# Editing a minibinder against an anti-sigma factor antagonist

The target is an anti-sigma factor antagonist from Thermomonosporaceae, or possibly one domain of it: MAECAVTGRAVAGRAVIVLAGELGVDTVQHAEQRMRALRREHGEHVVLDLSGLRFLDSAGLSLLLRFYLAAEGRGGSAVLAGPLSGEVLYVLQVTHVDRRLPVHPTLDDALAAPPPPGGGTGVPPSG

Starting minibinder, 64 residues: PSDEEMEERWAKRNPGNPKPVMLLRYLEELAKLTAELKAAGFSRKEIRKIQNILYKKIVKKVDA

The target site centres on a hydrophobic surface formed by Leu61, Leu65, Leu69, Val91 and Val94. Beside it lie target Ser58 and Ser62, with charged residues around the edges. Below, target residues are marked as such, and all others belong to the three-helix binder. Every structure and binding effect here is computed, not measured.

## Round 1: p.Lys12Arg and p.Glu28Gly

Lys12, in helix 1, has no lasting target contact, while Glu28, in helix 2, forms a salt bridge with target Arg66. All told, the variant is predicted to bind far more weakly than the start. No reliable complex emerges. Glycine removes the bridging charge and may loosen the helix, though neither edit is tested separately. The start remains the current lead.

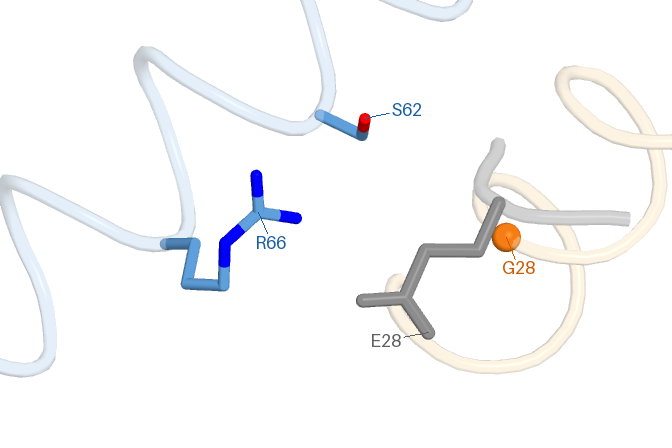
p.Glu28Gly is overlaid on the earlier pose near target Ser62 and Arg66, with the old side chain gray, the new orange and target residues blue. Only one of the repeated predictions is pictured each time, with dashes for its possible hydrogen bonds; the text goes by what most predictions agree on, which may be fewer bonds.

## Round 2: p.Pro18Glu and p.Ala31Lys

In helix 2, Pro18 rests against target Arg100. Ala31 touches target Ala59, and its backbone hydrogen-bonds to target Ser58. Taken together, the edits appear to disfavor predicted binding heavily and are dropped. The binder has no dependable placement, perhaps because lysine needs more room than alanine, although Glu18 could also contribute.

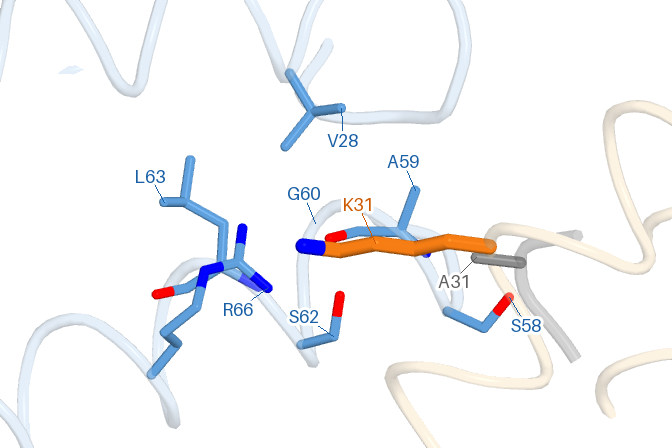
p.Ala31Lys is overlaid on the earlier pose near target Ser58, Ala59 and Arg66.

## Round 3: p.Trp10Phe and p.Ala31Lys

The same lysine now accompanies an edit at Trp10, which lies in helix 1 against target Tyr68 and Glu72. The pair leaves a far weaker predicted binder and is discarded. Placement is again uncertain, and suspicion falls on the shared lysine.

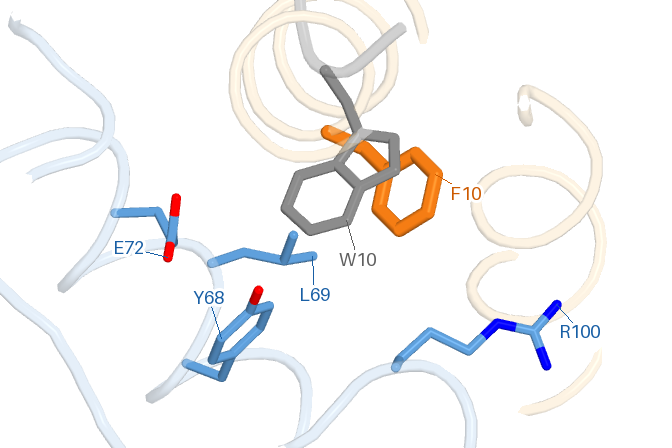
p.Trp10Phe is overlaid on the earlier pose near target Tyr68, Leu69 and Glu72.

## Round 4: p.Trp10Leu and p.Pro20Trp

Trp10 meets target Tyr68 and Glu72, and Pro20, early in helix 2, meets target Leu69. Under these edits, the interface is expected to weaken, so the current lead stands. Leu10 touches only target Leu69, while Trp20 covers target Leu65, Tyr68, Leu69 and Arg100. The added ring may not compensate for the one removed.

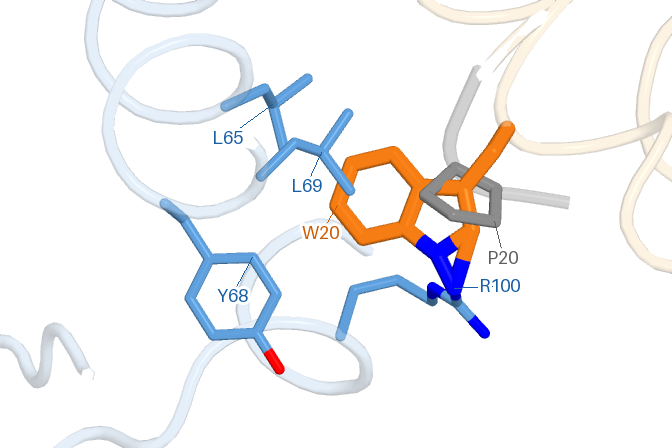
p.Pro20Trp is shown with target Leu65, Tyr68, Leu69 and Arg100.

## Round 5: p.Leu27Trp and p.Thr34Gln

Along helix 2, Leu27 sits against target Leu61 and Ser62, and Thr34 against target Val25. Introduce both edits and the result is a steep decline in predicted binding, so neither is kept. Without a trustworthy structure, crowding by the larger side chains is only a guess.

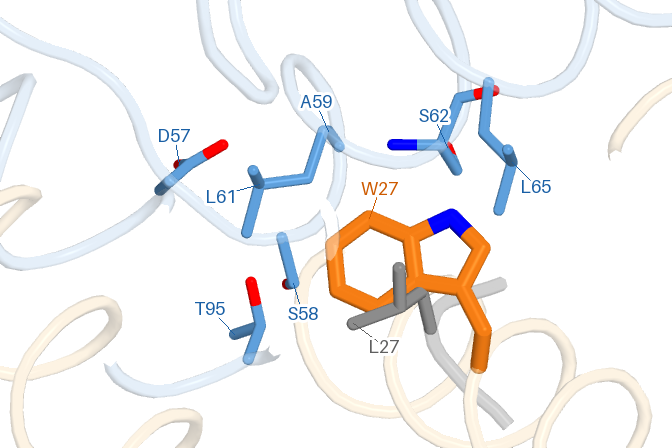
p.Leu27Trp is overlaid on the earlier pose near target Leu61, Ser62 and Leu65.

## Round 6: p.Glu7Val and p.Pro20Trp

Glu7, in helix 1, has no regular target partner, and Pro20 touches target Leu69. All told, this variant is predicted to bind more strongly and becomes the current lead. Val7 settles on target Leu69 and Ala70, Trp20 spreads across a patch including target Leu65, Tyr68 and Arg100, and Asp3 gains a salt bridge to target Arg39. Valine plausibly suits its nonpolar neighbours better than glutamate, but this round cannot apportion credit.

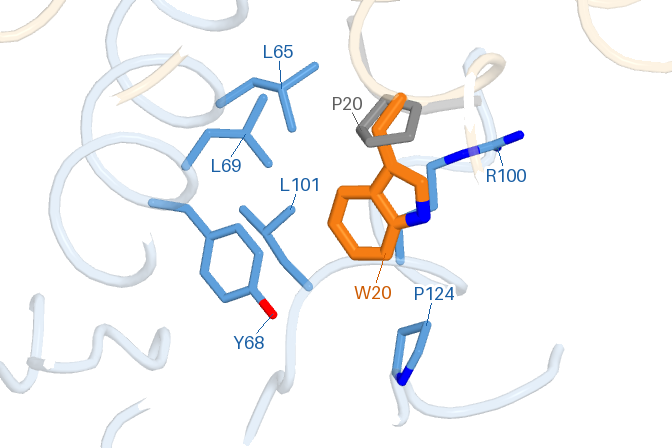
p.Pro20Trp is shown with target Leu65, Tyr68, Leu69, Arg100, Leu101 and Pro124.

## Round 7: p.Leu27Phe and p.Arg44Lys

Leu27 contacts target Leu61 and Ser62. Arg44, in helix 3, pairs with target Glu22 and leans on target Phe55. Taken together, the edits appear to disfavor modelled binding and are set aside. Lys44 keeps both partners and Phe27 reaches further, to target Leu65, Thr95 and Val97, but Trp10, Leu24 and Asn52 lose contacts. The ring may disturb the wider fit.

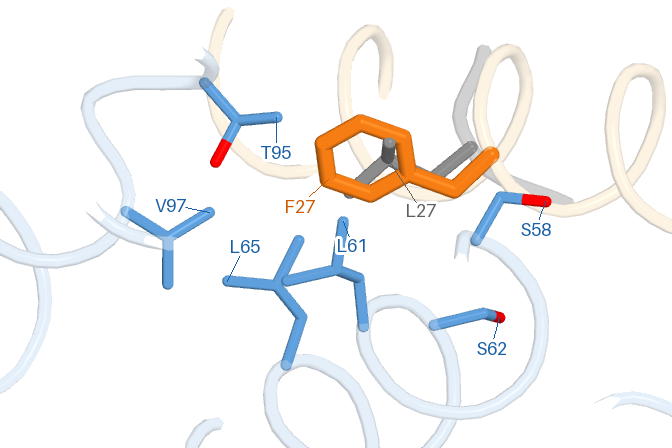
p.Leu27Phe is shown with target Leu61, Ser62, Leu65, Thr95 and Val97.

## Round 8: p.Ala31Lys

Ala31, against target Ser58 and Ala59, now changes alone. The edit leaves a much weaker predicted binder and is rejected. Lys31 still touches target Ala59, but loses the backbone hydrogen bond and brings its positive charge near target Arg66. Bulk and repulsion are likely causes, and could also account for rounds 2 and 3.

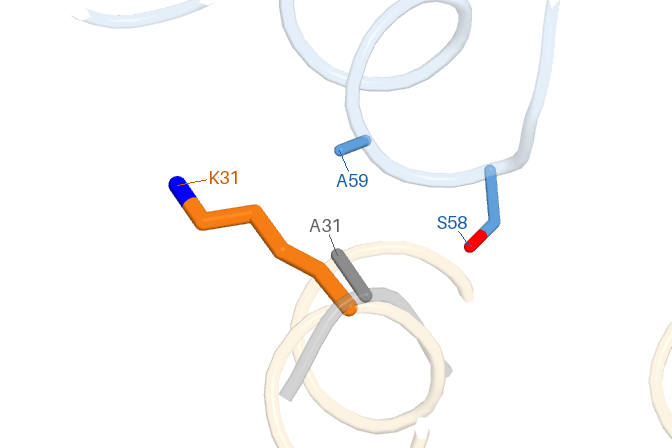
p.Ala31Lys is shown with target Ser58 and Ala59.

## Round 9: p.Gln51Glu

Gln51, in helix 3, only grazes target Asp57 and Ser58. Under this edit, the interface is expected to strengthen, and Glu51 joins the current lead. Its carboxylate hydrogen-bonds to both the backbone and side chain of target Ser58, which seems to outweigh the like charge of target Asp57 nearby. The backbones of Leu27 and Glu28 gain hydrogen bonds to target Ser62, while Ala31 loses its bond to target Ser58.

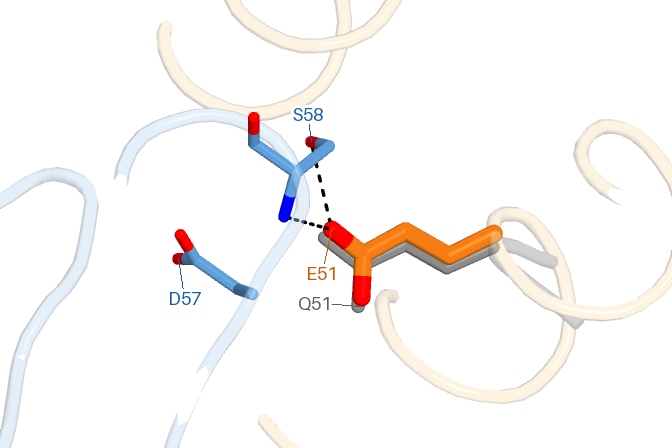
p.Gln51Glu is shown with target Asp57 and Ser58.

## Round 10: p.Leu23Tyr

Leu23, in helix 2, nestles against target Leu65 and Arg100. Introduce tyrosine and predicted binding declines, so leucine stays. Tyr23 merely brushes target Leu65, Thr95 and His96, and the backbone bonds to target Ser62 disappear. The rigid, polar-tipped ring probably fits this space poorly.

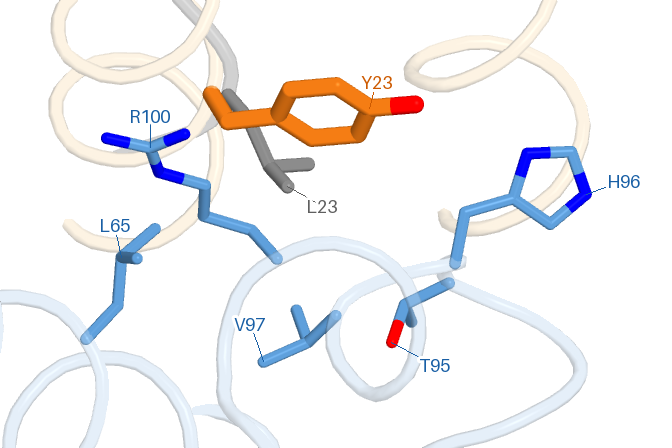
p.Leu23Tyr is shown with target Leu65, Thr95, His96 and Arg100.

## Round 11: p.Asp3Phe

Asp3, in helix 1, forms salt bridges with target Arg39 and Arg74, touches target Arg36 and Ala70, and sits near the like-charged target Glu32. All told, the variant is predicted to bind more strongly and becomes the current lead. Phe3 lies instead on target Leu65, Arg66 and Leu69, and Met6 moves onto the same patch. Burying nonpolar surface apparently repays the lost bridges.

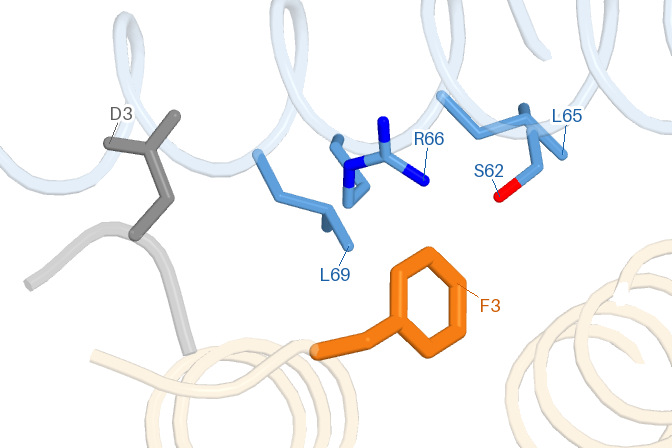
p.Asp3Phe is shown near target Leu65, Arg66 and Leu69, with the old binder overlaid on the new pose.

## Round 12: p.Phe3Trp

Phe3 covers target Leu65, Arg66 and Leu69. Taken on its own, the edit appears to disfavor computed binding sharply and is dropped. The binder shifts, Trp3 lands on target Phe67 and Ala70, and Met6 and Trp10 lose contacts. The larger ring may not fit where phenylalanine does.

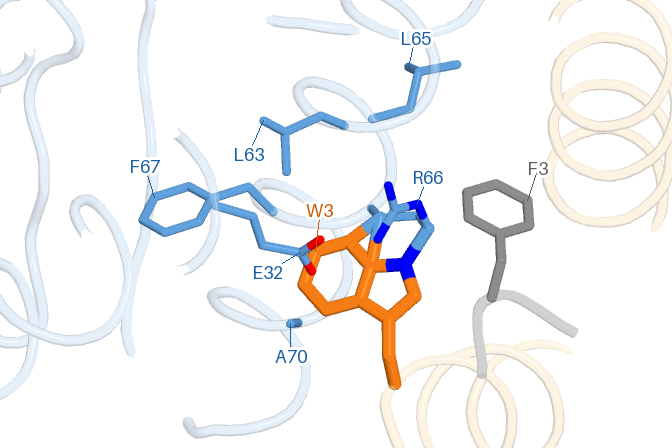
p.Phe3Trp is shown near target Leu65, Phe67 and Ala70, with the old binder overlaid on the new pose.

## Round 13: p.Trp20Pro and p.Arg48Thr

Trp20 contacts target Leu65, Arg100 and Leu101. Arg48, in helix 3, forms a salt bridge with target Glu87 and hydrogen-bonds to the backbone of target Leu56. The pair leaves a weaker predicted binder and is not kept. Both new residues make only faint contact. Threonine lacks arginine's reach and charge, a plausible cost, although the edits are not separated here.

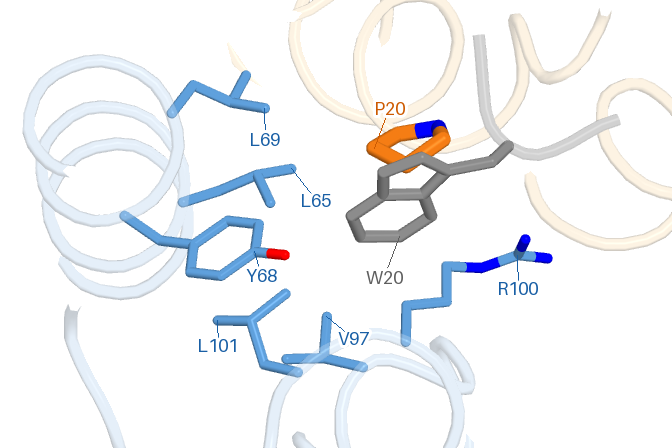
p.Trp20Pro is shown with target Leu65, Leu69, Arg100 and Leu101.

## Round 14: p.Leu30Asn

Leu30, in helix 2, presses against target Ser58. Under this edit, the interface is expected to become far weaker, so leucine stays. Asn30 hardly reaches that serine, and Phe3, Met6 and Leu27 lose hydrophobic contacts. Asparagine is polar and a poorer helix former, so it may unsettle the binder more widely.

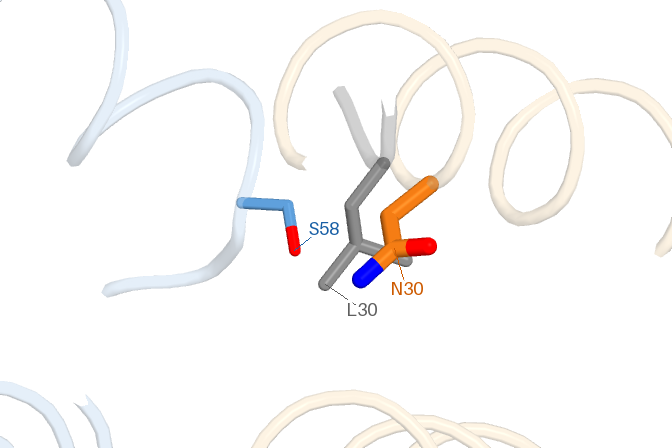
p.Leu30Asn is shown with target Ser58.

## Round 15: p.Ala31Gln and p.Glu51Tyr

Ala31 now skims target Ser58, Ala59 and Ser62, while Glu51 hydrogen-bonds to target Ser58. Introduce both edits and predicted binding falls steeply, leaving the current lead unchanged. No convincing complex is found. Crowding at position 31, loss of the carboxylate, or both could be responsible.

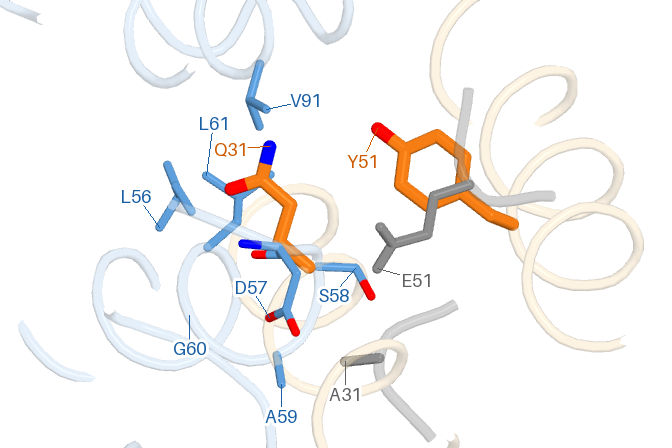
p.Glu51Tyr and p.Ala31Gln are overlaid on the earlier pose near target Asp57, Ser58 and Ala59.

## Round 16: p.Phe3Asp and p.Trp20Pro

Both edits restore starting residues. Phe3 touches target Leu65, Arg66 and Leu69, and Trp20 touches target Leu65, Arg100 and Leu101. All told, the variant is predicted to bind more strongly and becomes the current lead. Asp3 recovers its bridges to target Arg39 and Arg74, and Pro20 rests on target Leu69 and Arg100.

This design differs from that of round 9 only at position 20, so proline appears preferable alongside Asp3. By inference, Val7 is the likelier source of the gain in round 6, and losing Arg48 the likelier cost in round 13.

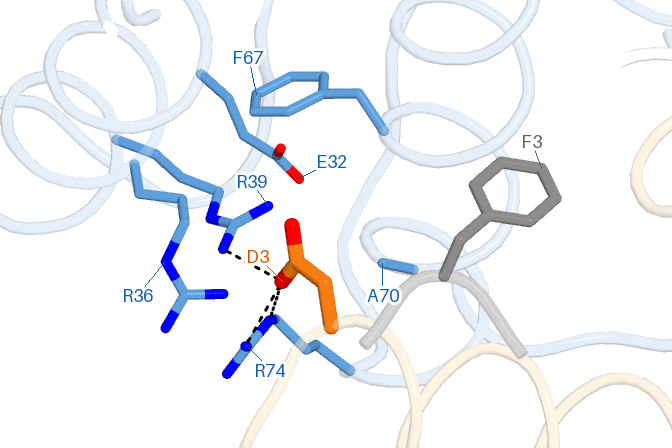
p.Phe3Asp is shown near target Arg36, Arg39 and Arg74, with the old binder overlaid on the new pose.

## Round 17: p.Arg9Met and p.Asn52Ile

Arg9, in helix 1, scarcely reaches target Gly73, and Asn52, in helix 3, grazes target Tyr90. Taken together, the edits appear roughly neutral for predicted binding and are not adopted. Met9 stays marginal, while Ile52 makes firmer contact with target Tyr90. Both positions may be too peripheral to matter much.

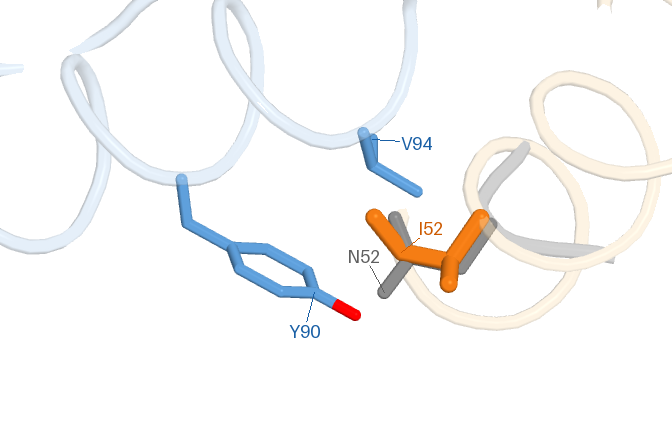
p.Asn52Ile is shown with target Tyr90 and Val94.

## The final design: p.Glu7Val and p.Gln51Glu

The best design comes from round 16 and is predicted to bind far better than the start, with a confidently modelled interface.

Final sequence: PSDEEMVERWAKRNPGNPKPVMLLRYLEELAKLTAELKAAGFSRKEIRKIENILYKKIVKKVDA

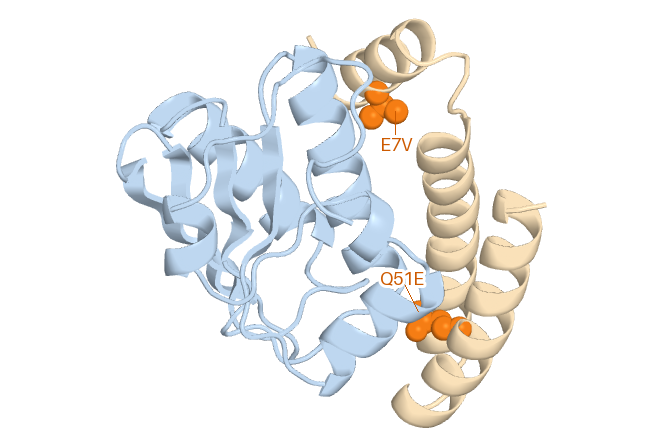
The final complex shows the target in pale blue and the binder in pale orange, with Val7 and Glu51 as orange spheres.

## What this target wants

The predictions favor compact nonpolar side chains along the target's central helix: Val7, Pro20, leucines at 23, 27 and 30, and a small Ala31. Trp10 and Tyr55 supply aromatic packing, though Trp10 is never edited alone and Tyr55 is untested.

They also favor a carboxylate at 51 to accept hydrogen bonds from target Ser58. Around the edges, the best model pairs Glu28, Lys38, Arg44, Arg48 and Asp63 with target Arg66, Asp26, Glu22, Glu87 and Arg100, respectively. Position 3 can use aspartate against the target's arginines or phenylalanine against its leucines.

The predictions argue against lysine at 31, asparagine at 30, tyrosine at 23 and tryptophan at 3. Paired edits also suggest avoiding aromatic rings at 27 and the loss of charge at 28, 48 or 51.